Substitutions in a minibinder against a Thermococcus DUF6062 family protein

We start with a minibinder of 69 residues, whose first and second helices are joined by a loop. As for how it sits on the target, the model cannot place it with any confidence. The target is a DUF6062 family protein from Thermococcus, possibly just one domain of it. Every structure and outcome here is computed, and none is measured.

The target sequence: MDLIGVYLREAMDEGCPVCRILRSYEESQIETILYEHVNDPEVRKKFRKSLGLCTYHAWKTLEKAYSEPPLLGPLGVAIIYEDVLSRYIGFLEDGRVSKEEGCFLCELVREKERSTIEALPIE

The starting design: MSEEKMKKSLLKLFKKVSKFLRKAKKNPDKADKGAEFLGMITEALDKFDDGDNVEEAVELLEELAEILR

The two are predicted to dock like this:
């Protein structure tokens, strides 16, 4: 096995290639939301409809918020989740809680997984 | 504790956390602390949605509210 073949096998052995692509995409999307799309009306609407992120993505978002300059990451979280909690409070006052959509990041990652698998040279 | 009493407790706690996050939106120094507990807020909401874990959800929100004091 030549040297290039050894490097390729080591990269695959360190983790599933699709999994590594999705993990990188997931982190990039979290960063983009926190720093570029906090005030995007469509993004805010999705967070309100889902009443926030799932537990896994909530912890990933927190982790990412503190790995970047702290003023922007934590501020983005506060802006989004103040809105989410305000809507949750409204639902509780009305007597029903209703999520219209699932976790926004789960949807993005699931869609990226589909497109990534379709692009693989696997026949 | 009755479901109605738990709902009232959750409302009070959510309003306290929401008030803190509203301040954090206007004061970046406070945003740092508030963001630290996104995971705890999310876990409390998930436990509430389970229905069998509402008391655990209240406990998590009480802990969060105390830390955010």
């Amino acid at each position: 096995m030549d040297l290039i073949g050894v490097y390729l096998r080591e990269a695959m052995d360190e983790g599933c290639p699709v999994c590594r692509i999705l993990r990188s995409y997931e982190e990039s999307q979290i960063e983009t939301i926190l720093y570029e799309h906090v005030n995007d009306p469509e993004v805010r609407k999705k967070f309100r409809k889902s009443l926030g992120l799932c537990t896994y993505h909530a912890w990933k978002t927190l982790e990412k918020a503190y790995s970047e300059p702290p003023l922007l990451g934590p501020l983005g979280v506060a802006i989004i989740y103040e809105d989410v909690l305000s809507r949750y409070i409204g639902f509780l006052e009305d007597g029903r809680v209703s999520k219209e959509e699932g976790c926004f990041l789960c949807e993005l990652v699931r869609e990226k997984e589909r497109s990534t698998i379709e692009a693989l040279p696997i026949e | 504790m009755s479901e109605e009493k738990m709902k009232k407790s959750l409302l009070k706690l959510f309003k306290k956390v929401s008030k803190f996050l509203r301040k954090a939106k206007k004061n970046p120094d406070k945003a740092d602390k508030g963001a630290e507990f996104l995971g705890m807020i999310t876990e409390a909401l998930d436990k509430f949605d389970d229905g069998d874990n509402v008391e655990e959800a209240v406990e998590l929100l009480e802990e969060l509210a105390e830390i955010l004091r």

Each step makes substitutions in the binder and compares the variant with the current lead, the best design up to that point.

Step 1. We begin with Leu45Lys, in the second helix, where the leucine has no reliable contacts to describe. The model says this likely makes a much tighter binder than the starting design, and it becomes the current lead. The binder now settles into a defined position, with Lys45 lying against the target's Leu51 and Tyr88. Lysine has a long, greasy stem and a charged tip, which may suit a spot that is half buried and half wet. Charge pairing does not explain the gain, since the target's nearby Lys99 is also positive.

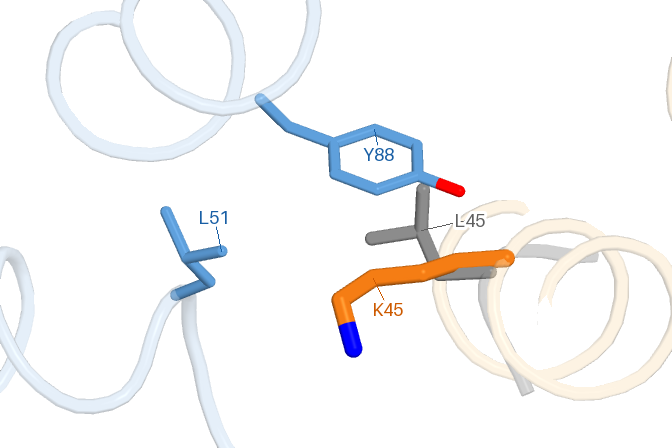
Leu45Lys beside the target's Leu51 and Tyr88, with the old side chain in gray, the new one in orange and target residues in blue. Here and below, any dashes link polar atoms that lie close in one sampled model; only those that persist from model to model count as bonds in the text.

Step 2. Next is Lys7Ser/Asp32Gln/Asp46Gly. Lys7, in the first helix, hydrogen-bonds to the backbone of the target's Leu92. In the second helix, Asp32 rests on the target's Tyr66 and shares a backbone hydrogen bond with it, while Asp46 hydrogen-bonds to Thr55. Set against the current lead, the variant's predicted binding is far inferior, and we drop it. Its position on the target becomes uncertain. Serine may be too short to replace the lysine, and glycine has no side chain for bonding to Thr55, but we cannot apportion the loss.

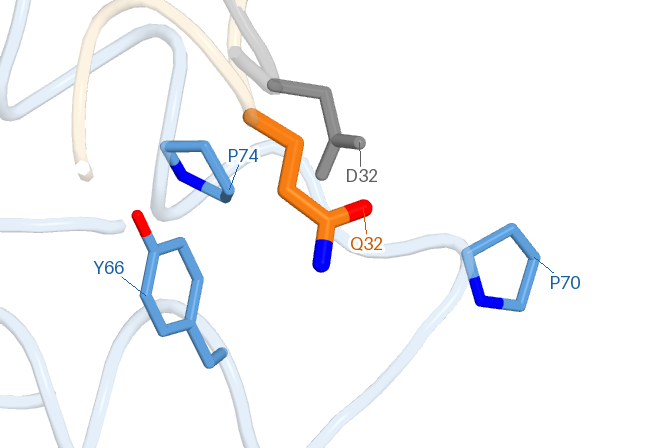
Asp32Gln with the target's Tyr66, Pro70 and Pro74.

Step 3. Take Lys15Tyr/Leu21Ile/Lys45Asn. In the first helix, Lys15 touches the target's Ile89 and forms a salt bridge with Glu93, and Leu21 nestles among its Ala78, Tyr81 and Glu82. Lys45 lies on the target's Leu51 and Tyr88. For the complex, this is predicted to be a strongly affinity-reducing change, so the lead stays. No dependable arrangement emerges. Tyrosine cannot form the salt bridge, isoleucine branches differently and asparagine lacks lysine's long stem; any of these could contribute.

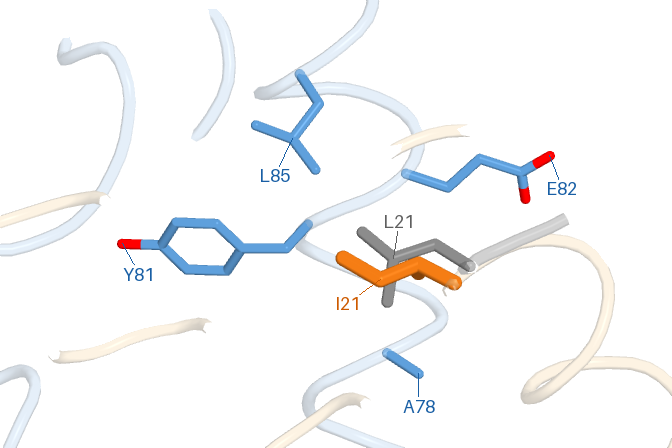
Leu21Ile with the target's Ala78, Tyr81, Glu82 and Leu85.

Step 4. Now consider Ile41Ser, at a second-helix residue that only grazes the target's Leu85. Our model suggests that this greatly hinders recognition of the target, and it is not kept. The binder can no longer be placed reliably. So light a contact hardly explains so large an effect. Perhaps the isoleucine helps hold the binder's helices together, a job that a small, polar serine would do poorly.

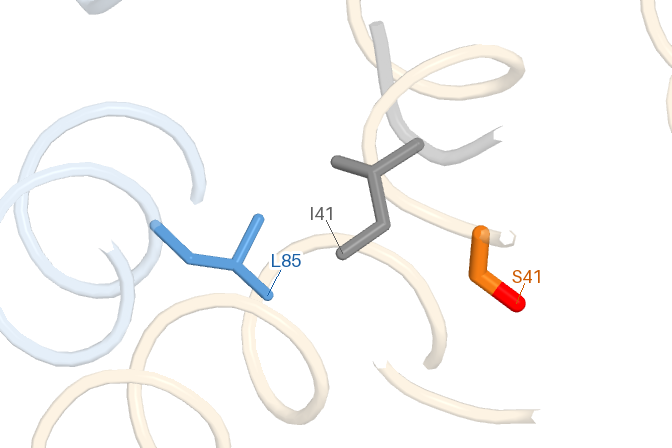
Ile41Ser near the target's Leu85, with the variant laid onto the earlier design's pose.

Step 5. Glu36Val/Gly39Met/Thr42Ile runs along the second helix. Glu36 leans on the target's Tyr66 and shares a backbone hydrogen bond with it. Gly39 brushes the target's Ala58, Trp59 and Leu62, and Thr42 sits on its Thr55 and Ala58. By prediction, the trio likely makes a much looser binder than the current lead, which we retain. The model finds no settled complex. The helix passes close to the target here, so extra bulk at positions 39 and 42 may push it away, though neither substitution is tested alone.

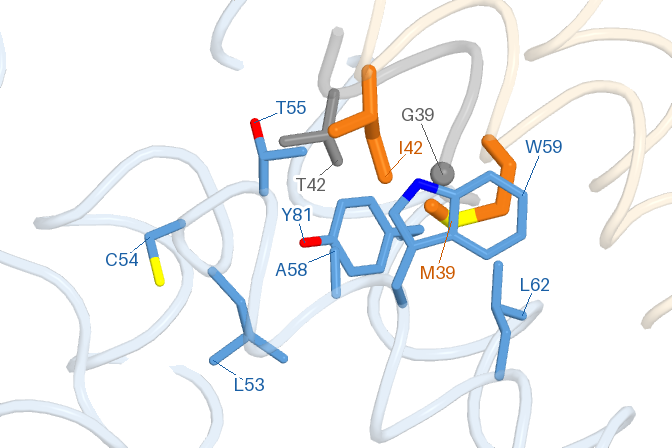
Thr42Ile and Gly39Met facing the target's Thr55, Ala58, Trp59, Leu62 and Tyr81.

Step 6. We turn to Lys7Val/Ala31Arg/Glu43Lys. Lys7 bonds to the backbone of the target's Leu92. In the second helix, Ala31 fits against the target's Pro74 and Leu75, while Glu43 contacts its Thr55 and Trp59 and hydrogen-bonds to the latter. Compared with the current lead, computed binding is far inferior, and the variant is discarded. Again the docking is unresolved. Valine's side chain cannot hydrogen-bond, arginine is large and charged for a snug nonpolar site, and lysine cannot accept a bond from tryptophan as glutamate can. All are plausible causes.

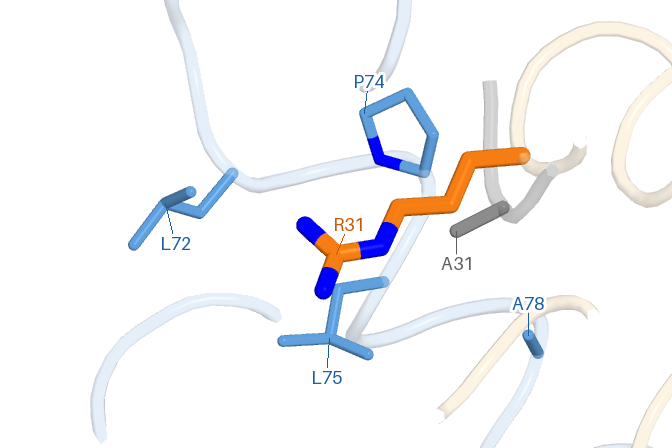
Ala31Arg with the target's Leu72, Pro74, Leu75 and Ala78.

Step 7. Here we have Lys15Arg/Leu21Ile/Asp49Phe. Lys15 pairs with the target's Glu93 beside Ile89, Leu21 meets its Ala78, Tyr81 and Glu82, and Asp49, in the second helix, hydrogen-bonds to its Tyr88. The change is predicted to be affinity-reducing, and the lead is unchanged. Arg15 preserves the lysine's contacts, salt bridge included, but Ile21 no longer reaches Tyr81. Phe49 trades the hydrogen bond for nonpolar contact with the target's Leu51, Leu92 and Val97. That new surface apparently does not repay what the combination gives up.

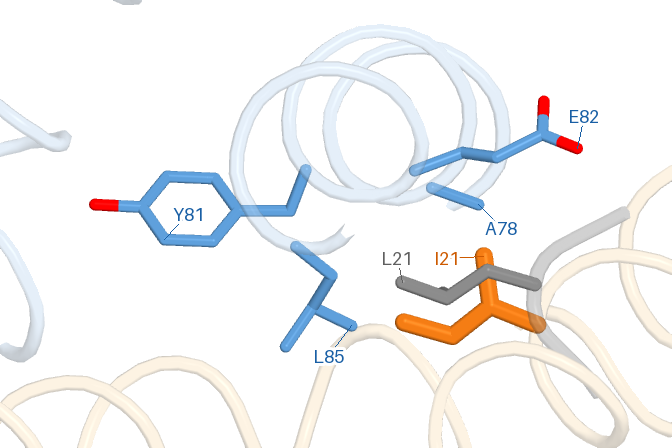
Leu21Ile among the target's Ala78, Tyr81, Glu82 and Leu85.

Step 8. The substitutions are Leu21Met/Glu43Gln/Phe48Leu. Leu21 touches the target's Ala78, Tyr81 and Glu82. Glu43 lies on its Thr55 and Trp59, bonding to the tryptophan, and Phe48, in the second helix, skims its Tyr88 and Leu92. Our model suggests that this hinders recognition, so we set it aside. Met21 misses Tyr81, Gln43 keeps only faint contact and no hydrogen bond, and Leu48 just brushes Tyr88. The binder's Met40 also leaves Trp59. Several small losses, particularly around that tryptophan, probably add up.

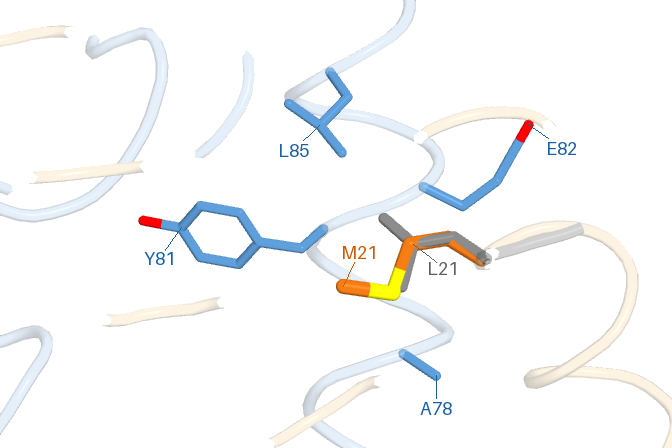
Leu21Met with the target's Ala78, Tyr81, Glu82 and Leu85.

Step 9. Lys25Trp alters a first-helix residue that lies across the target's Ile79 and Glu82 and forms a salt bridge with the glutamate. In the calculation, it likely makes a looser binder than the current lead, and it is not adopted. Trp25 touches Ile79 but loses Glu82 altogether, and the binder's Ala31 comes off the target's Pro74. The salt bridge is gone, but the trouble may be shape: a broad, rigid ring could fit poorly and disturb its neighbours.

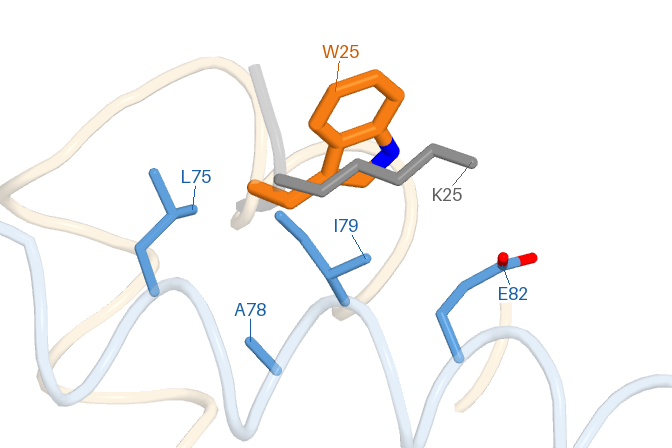
Lys25Trp with the target's Leu75, Ala78, Ile79 and Glu82.

Step 10. Now we try Lys15Ser/Pro28Thr/Asp32Trp. Lys15 engages the target's Ile89 and Glu93, Pro28 in the loop has no consistent partner, and Asp32 rests on the target's Tyr66 with a backbone hydrogen bond. Set against the current lead, predicted binding is inferior, and the lead stands. Ser15 loses the salt bridge and scarcely reaches Ile89, while Thr28 finds no regular partner either. Trp32 still lies on Tyr66, without the hydrogen bond, and the binder's Met40 loses the target's Trp59. The missing polar links are a reasonable explanation.

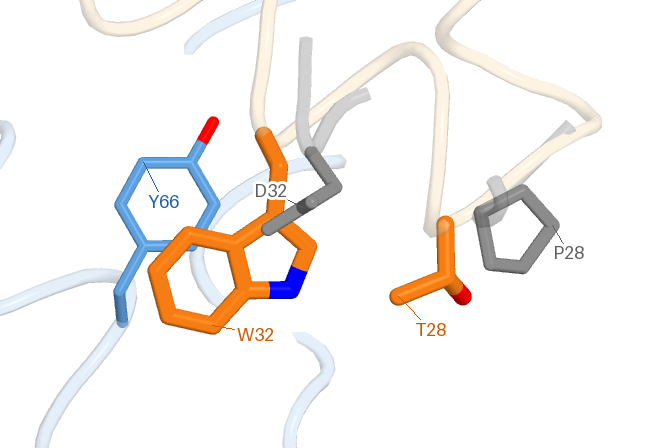
Asp32Trp and Pro28Thr, shown with the target's Tyr66, with the old binder laid onto the new pose.

Step 11. Leu11Trp concerns a first-helix leucine tucked against the target's Ile89, Leu92 and Glu93. For the complex, this is computed to be a strongly affinity-reducing change, and we keep the lead. The model cannot say where the variant sits. Tryptophan is hydrophobic too, so size is the likelier problem: the site seems to have room for an aliphatic side chain, but not for a double ring.

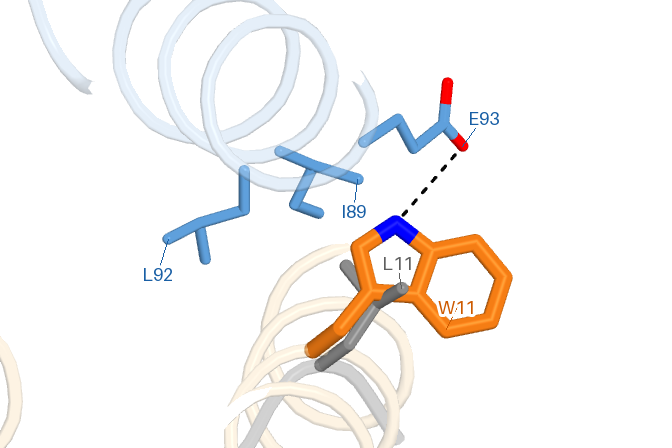
Leu11Trp with the target's Ile89, Leu92 and Glu93.

Step 12. Consider Gly39Thr/Met40Ile/Phe48Asp, all in the second helix. Gly39 passes lightly over the target's Ala58, Trp59 and Leu62, Met40 rests on Trp59, and Phe48 grazes its Tyr88 and Leu92. Our model suggests that recognition is greatly hindered, and the variant goes no further. It has no trustworthy placement. Threonine and isoleucine branch close to the backbone and could crowd the area near Trp59, while aspartate brings a charge to largely nonpolar surroundings. We cannot separate these effects.

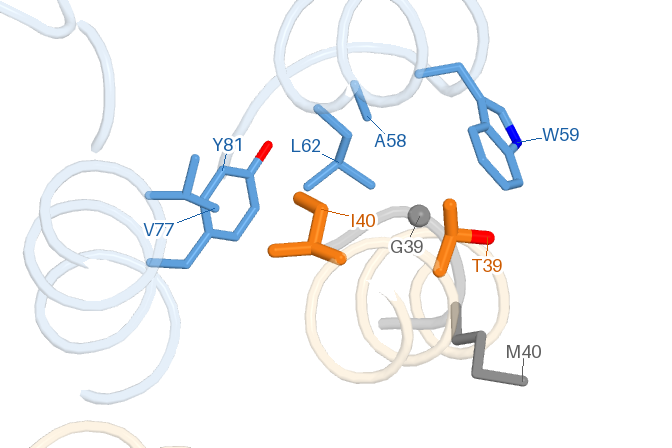
Gly39Thr and Met40Ile near the target's Ala58, Trp59, Leu62, Val77 and Tyr81.

Step 13. Next comes Leu11Ile/Lys25Leu/Ala35Pro. Leu11 meets the target's Ile89, Leu92 and Glu93, and Lys25 lies on its Ile79 and pairs with Glu82. Ala35, in the second helix, sits against the target's Tyr66, Pro74 and Val77. By prediction, these likely make a much tighter binder, and the variant becomes the current lead. Ile11 keeps Leu92 and Glu93 but lets go of Ile89. Leu25 gives up the salt bridge, stays on Ile79 and Glu82 and adds the target's Ala78, which Pro35 also gains on top of the alanine's contacts. Elsewhere in the binder, Asp49 settles against Tyr88 and Phe14 leaves Leu92. Better nonpolar filling around Ala78 may explain the gain, and proline is often tolerated near the start of a helix, but no one substitution can take the credit.

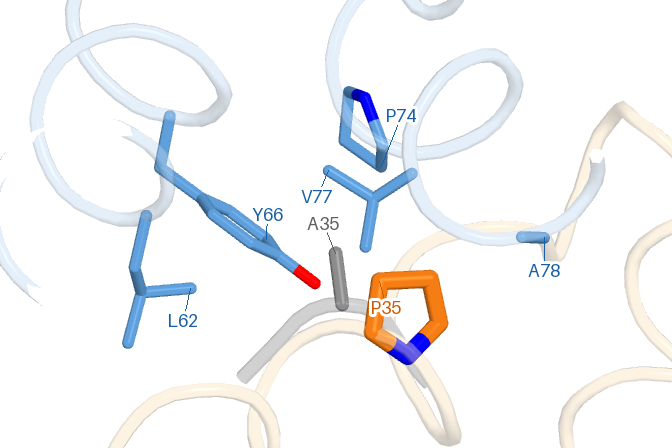
Ala35Pro with the target's Leu62, Tyr66, Pro74, Val77 and Ala78.

Step 14. Leu38Met changes a second-helix leucine surrounded by the target's Ala58, Thr61, Leu62, Val77 and Tyr81. Set against the current lead, its predicted binding is inferior, so leucine stays. Methionine touches the same residues, and the local contacts do not explain the result. Further off, the binder's Phe14, Ser18 and Pro35 gain contacts, while Lys7, Ile11 and Leu21 lose some. A longer, more flexible side chain may seat the whole binder a little differently.

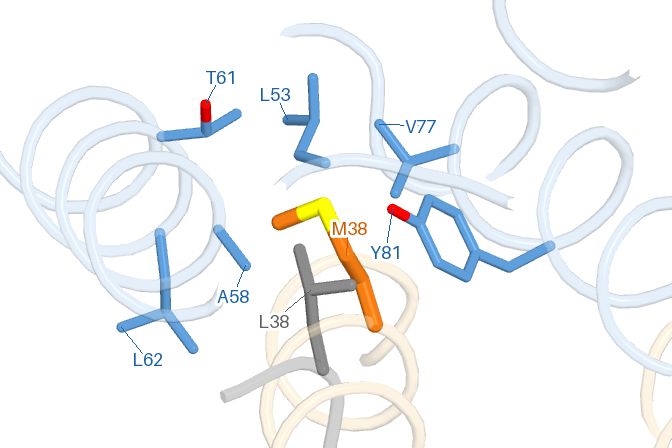
Leu38Met among the target's Leu53, Ala58, Thr61, Leu62, Val77 and Tyr81.

Step 15. We move to Ala24Val/Gly39Tyr/Asp49Met. Ala24, in the first helix, lightly touches the target's Leu75 and Ala78. Gly39 skims its Trp59 and Leu62, and Asp49 lies against its Tyr88 and hydrogen-bonds to it. This is predicted to be a strongly affinity-reducing change, and the lead holds. Val24 makes no lasting contact, Tyr39 lands on the target's Thr55 and Trp59, and Met49 abandons Tyr88 for Leu51 and Phe91. Despite some gains elsewhere, the binder's Ala31 loses the target's Leu75, and Pro35 loses Pro74 and Val77. The tyrosine may act as a wedge, though the lost hydrogen bond could matter too.

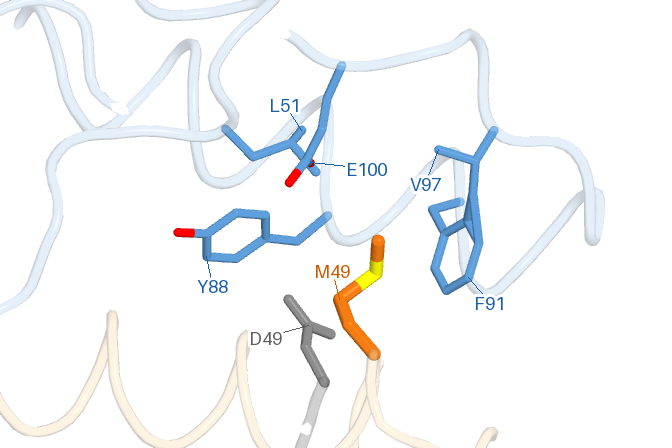
Asp49Met with the target's Leu51, Tyr88, Phe91, Val97 and Glu100.

Step 16. Take Ser18Ala/Lys45Gln/Asp49Asn. Ser18, in the first helix, brushes the target's Glu82, Leu85, Ser86 and Ile89. Lys45 lies on its Leu51 and Tyr88, near Lys99, and Asp49 both touches and bonds to Tyr88. Our model suggests that this greatly hinders recognition, and we pass over it. Ala18 remains a light contact. Gln45 stays on Tyr88 and now hydrogen-bonds to the backbone of Leu51, while Asn49 keeps only the hydrogen bond to Tyr88. The binder's Asp46 loses its bond to the backbone of the target's Thr55, and Pro35 loses Ala78. These modest shifts do not fully explain the drop, but removing the like charge near Lys99 brings no net benefit here.

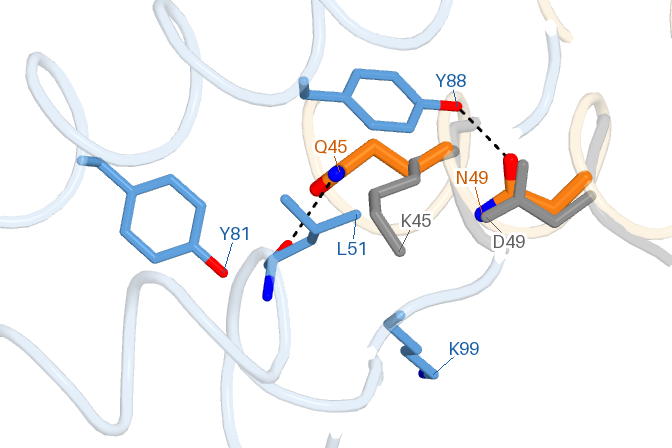
Lys45Gln and Asp49Asn with the target's Leu51, Tyr81, Tyr88 and Lys99.

Step 17. Lys7Tyr replaces the lysine that rests on the target's Leu92 and hydrogen-bonds to its backbone. The prediction is that this likely makes a much looser binder than the current lead, and it is not carried forward. Tyr7 has no stable contact with the target. The binder's Phe14, Lys15 and Ser18 pick up contacts, but Val17 loses the target's Leu85, and Leu21 loses Ala78 and Tyr81. Lysine's flexible reach to the backbone probably pins this end of the helix, which would also fit the earlier serine and valine variants.

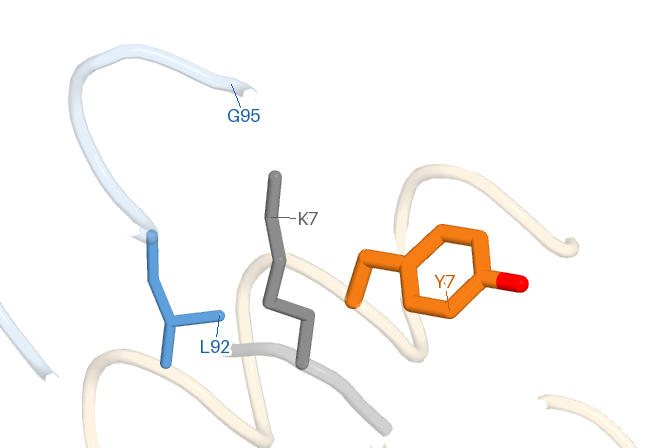
Lys7Tyr with the target's Leu92 and Gly95.

Step 18. Now consider Ser18Leu/Leu38Met/Asp50Glu. Ser18 grazes the target's Glu82, Leu85, Ser86 and Ile89, and Leu38 fills the space among its Ala58, Thr61, Leu62, Val77 and Tyr81. Asp50, in the second helix, has no regular partner. Compared with the current lead, computed binding is inferior, and the lead remains. Leu18 presses more firmly on the residues that serine grazed, Met38 loses Leu62, and Glu50 stays unengaged. The binder's Phe14 and Pro35 gain contacts, but Lys7 no longer rests on Leu92, and Leu21 loses Ala78 and Tyr81. Leu38Met is unfavorable alone, so it may account for the result without Leu18 being at fault.

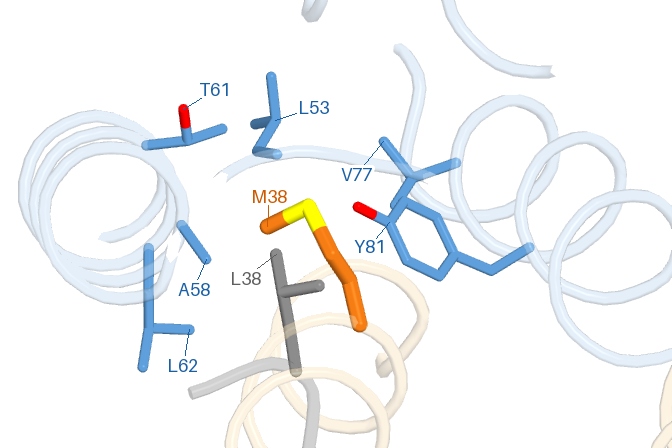
Leu38Met with the target's Leu53, Ala58, Thr61, Leu62, Val77 and Tyr81.

The best design overall is the one from step 13, carrying Leu11Ile/Lys25Leu/Ala35Pro/Leu45Lys. It is predicted to bind far better than the starting design, and its interface is modelled with confidence.

Its sequence: MSEEKMKKSLIKLFKKVSKFLRKALKNPDKADKGPEFLGMITEAKDKFDDGDNVEEAVELLEELAEILR

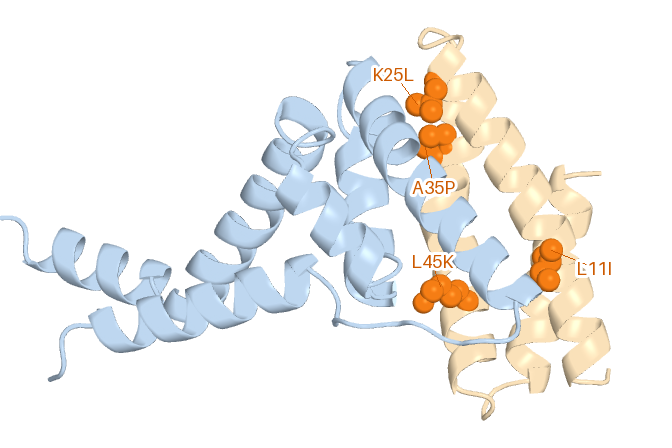
The whole final complex, with the target in pale blue, the binder in pale orange and the side chains that differ from the start as orange spheres.

So what does this target want? The predictions favor two helices laid over its largely helical surface, with compact nonpolar side chains in the middle. The binder's Leu38 fills the site around the target's Leu62, Val77 and Tyr81, where it does better than methionine. Its Leu21, Leu25, Ala31 and Pro35 cover the stretch from the target's Pro74 to Glu82, though their individual shares are unknown. The binder's Ile11, Phe14, Val17 and Ile41 line the target's Leu85 to Glu93, and position 41 appears to need hydrophobic bulk.

Around the rim, the predictions favor long or polar side chains. The clearest cases are the binder's Lys45, on the target's Leu51 and Tyr88, and Lys7, reaching the backbone of Leu92. The modelled complex also pairs the binder's Lys15 and Arg22 with the target's Glu93 and Glu82, and hydrogen-bonds the binder's Glu43, Asp46 and Asp49 to the target's Trp59, Thr55 and Tyr88, respectively. None of these links is tested alone.

The predictions argue against the large rings tried at binder positions 7, 11 and 25, and against serine at 41. More tentatively, since the evidence comes from combined substitutions, they favor keeping Gly39 and Ala31 small, and keeping Asp49 in preference to a greasy residue.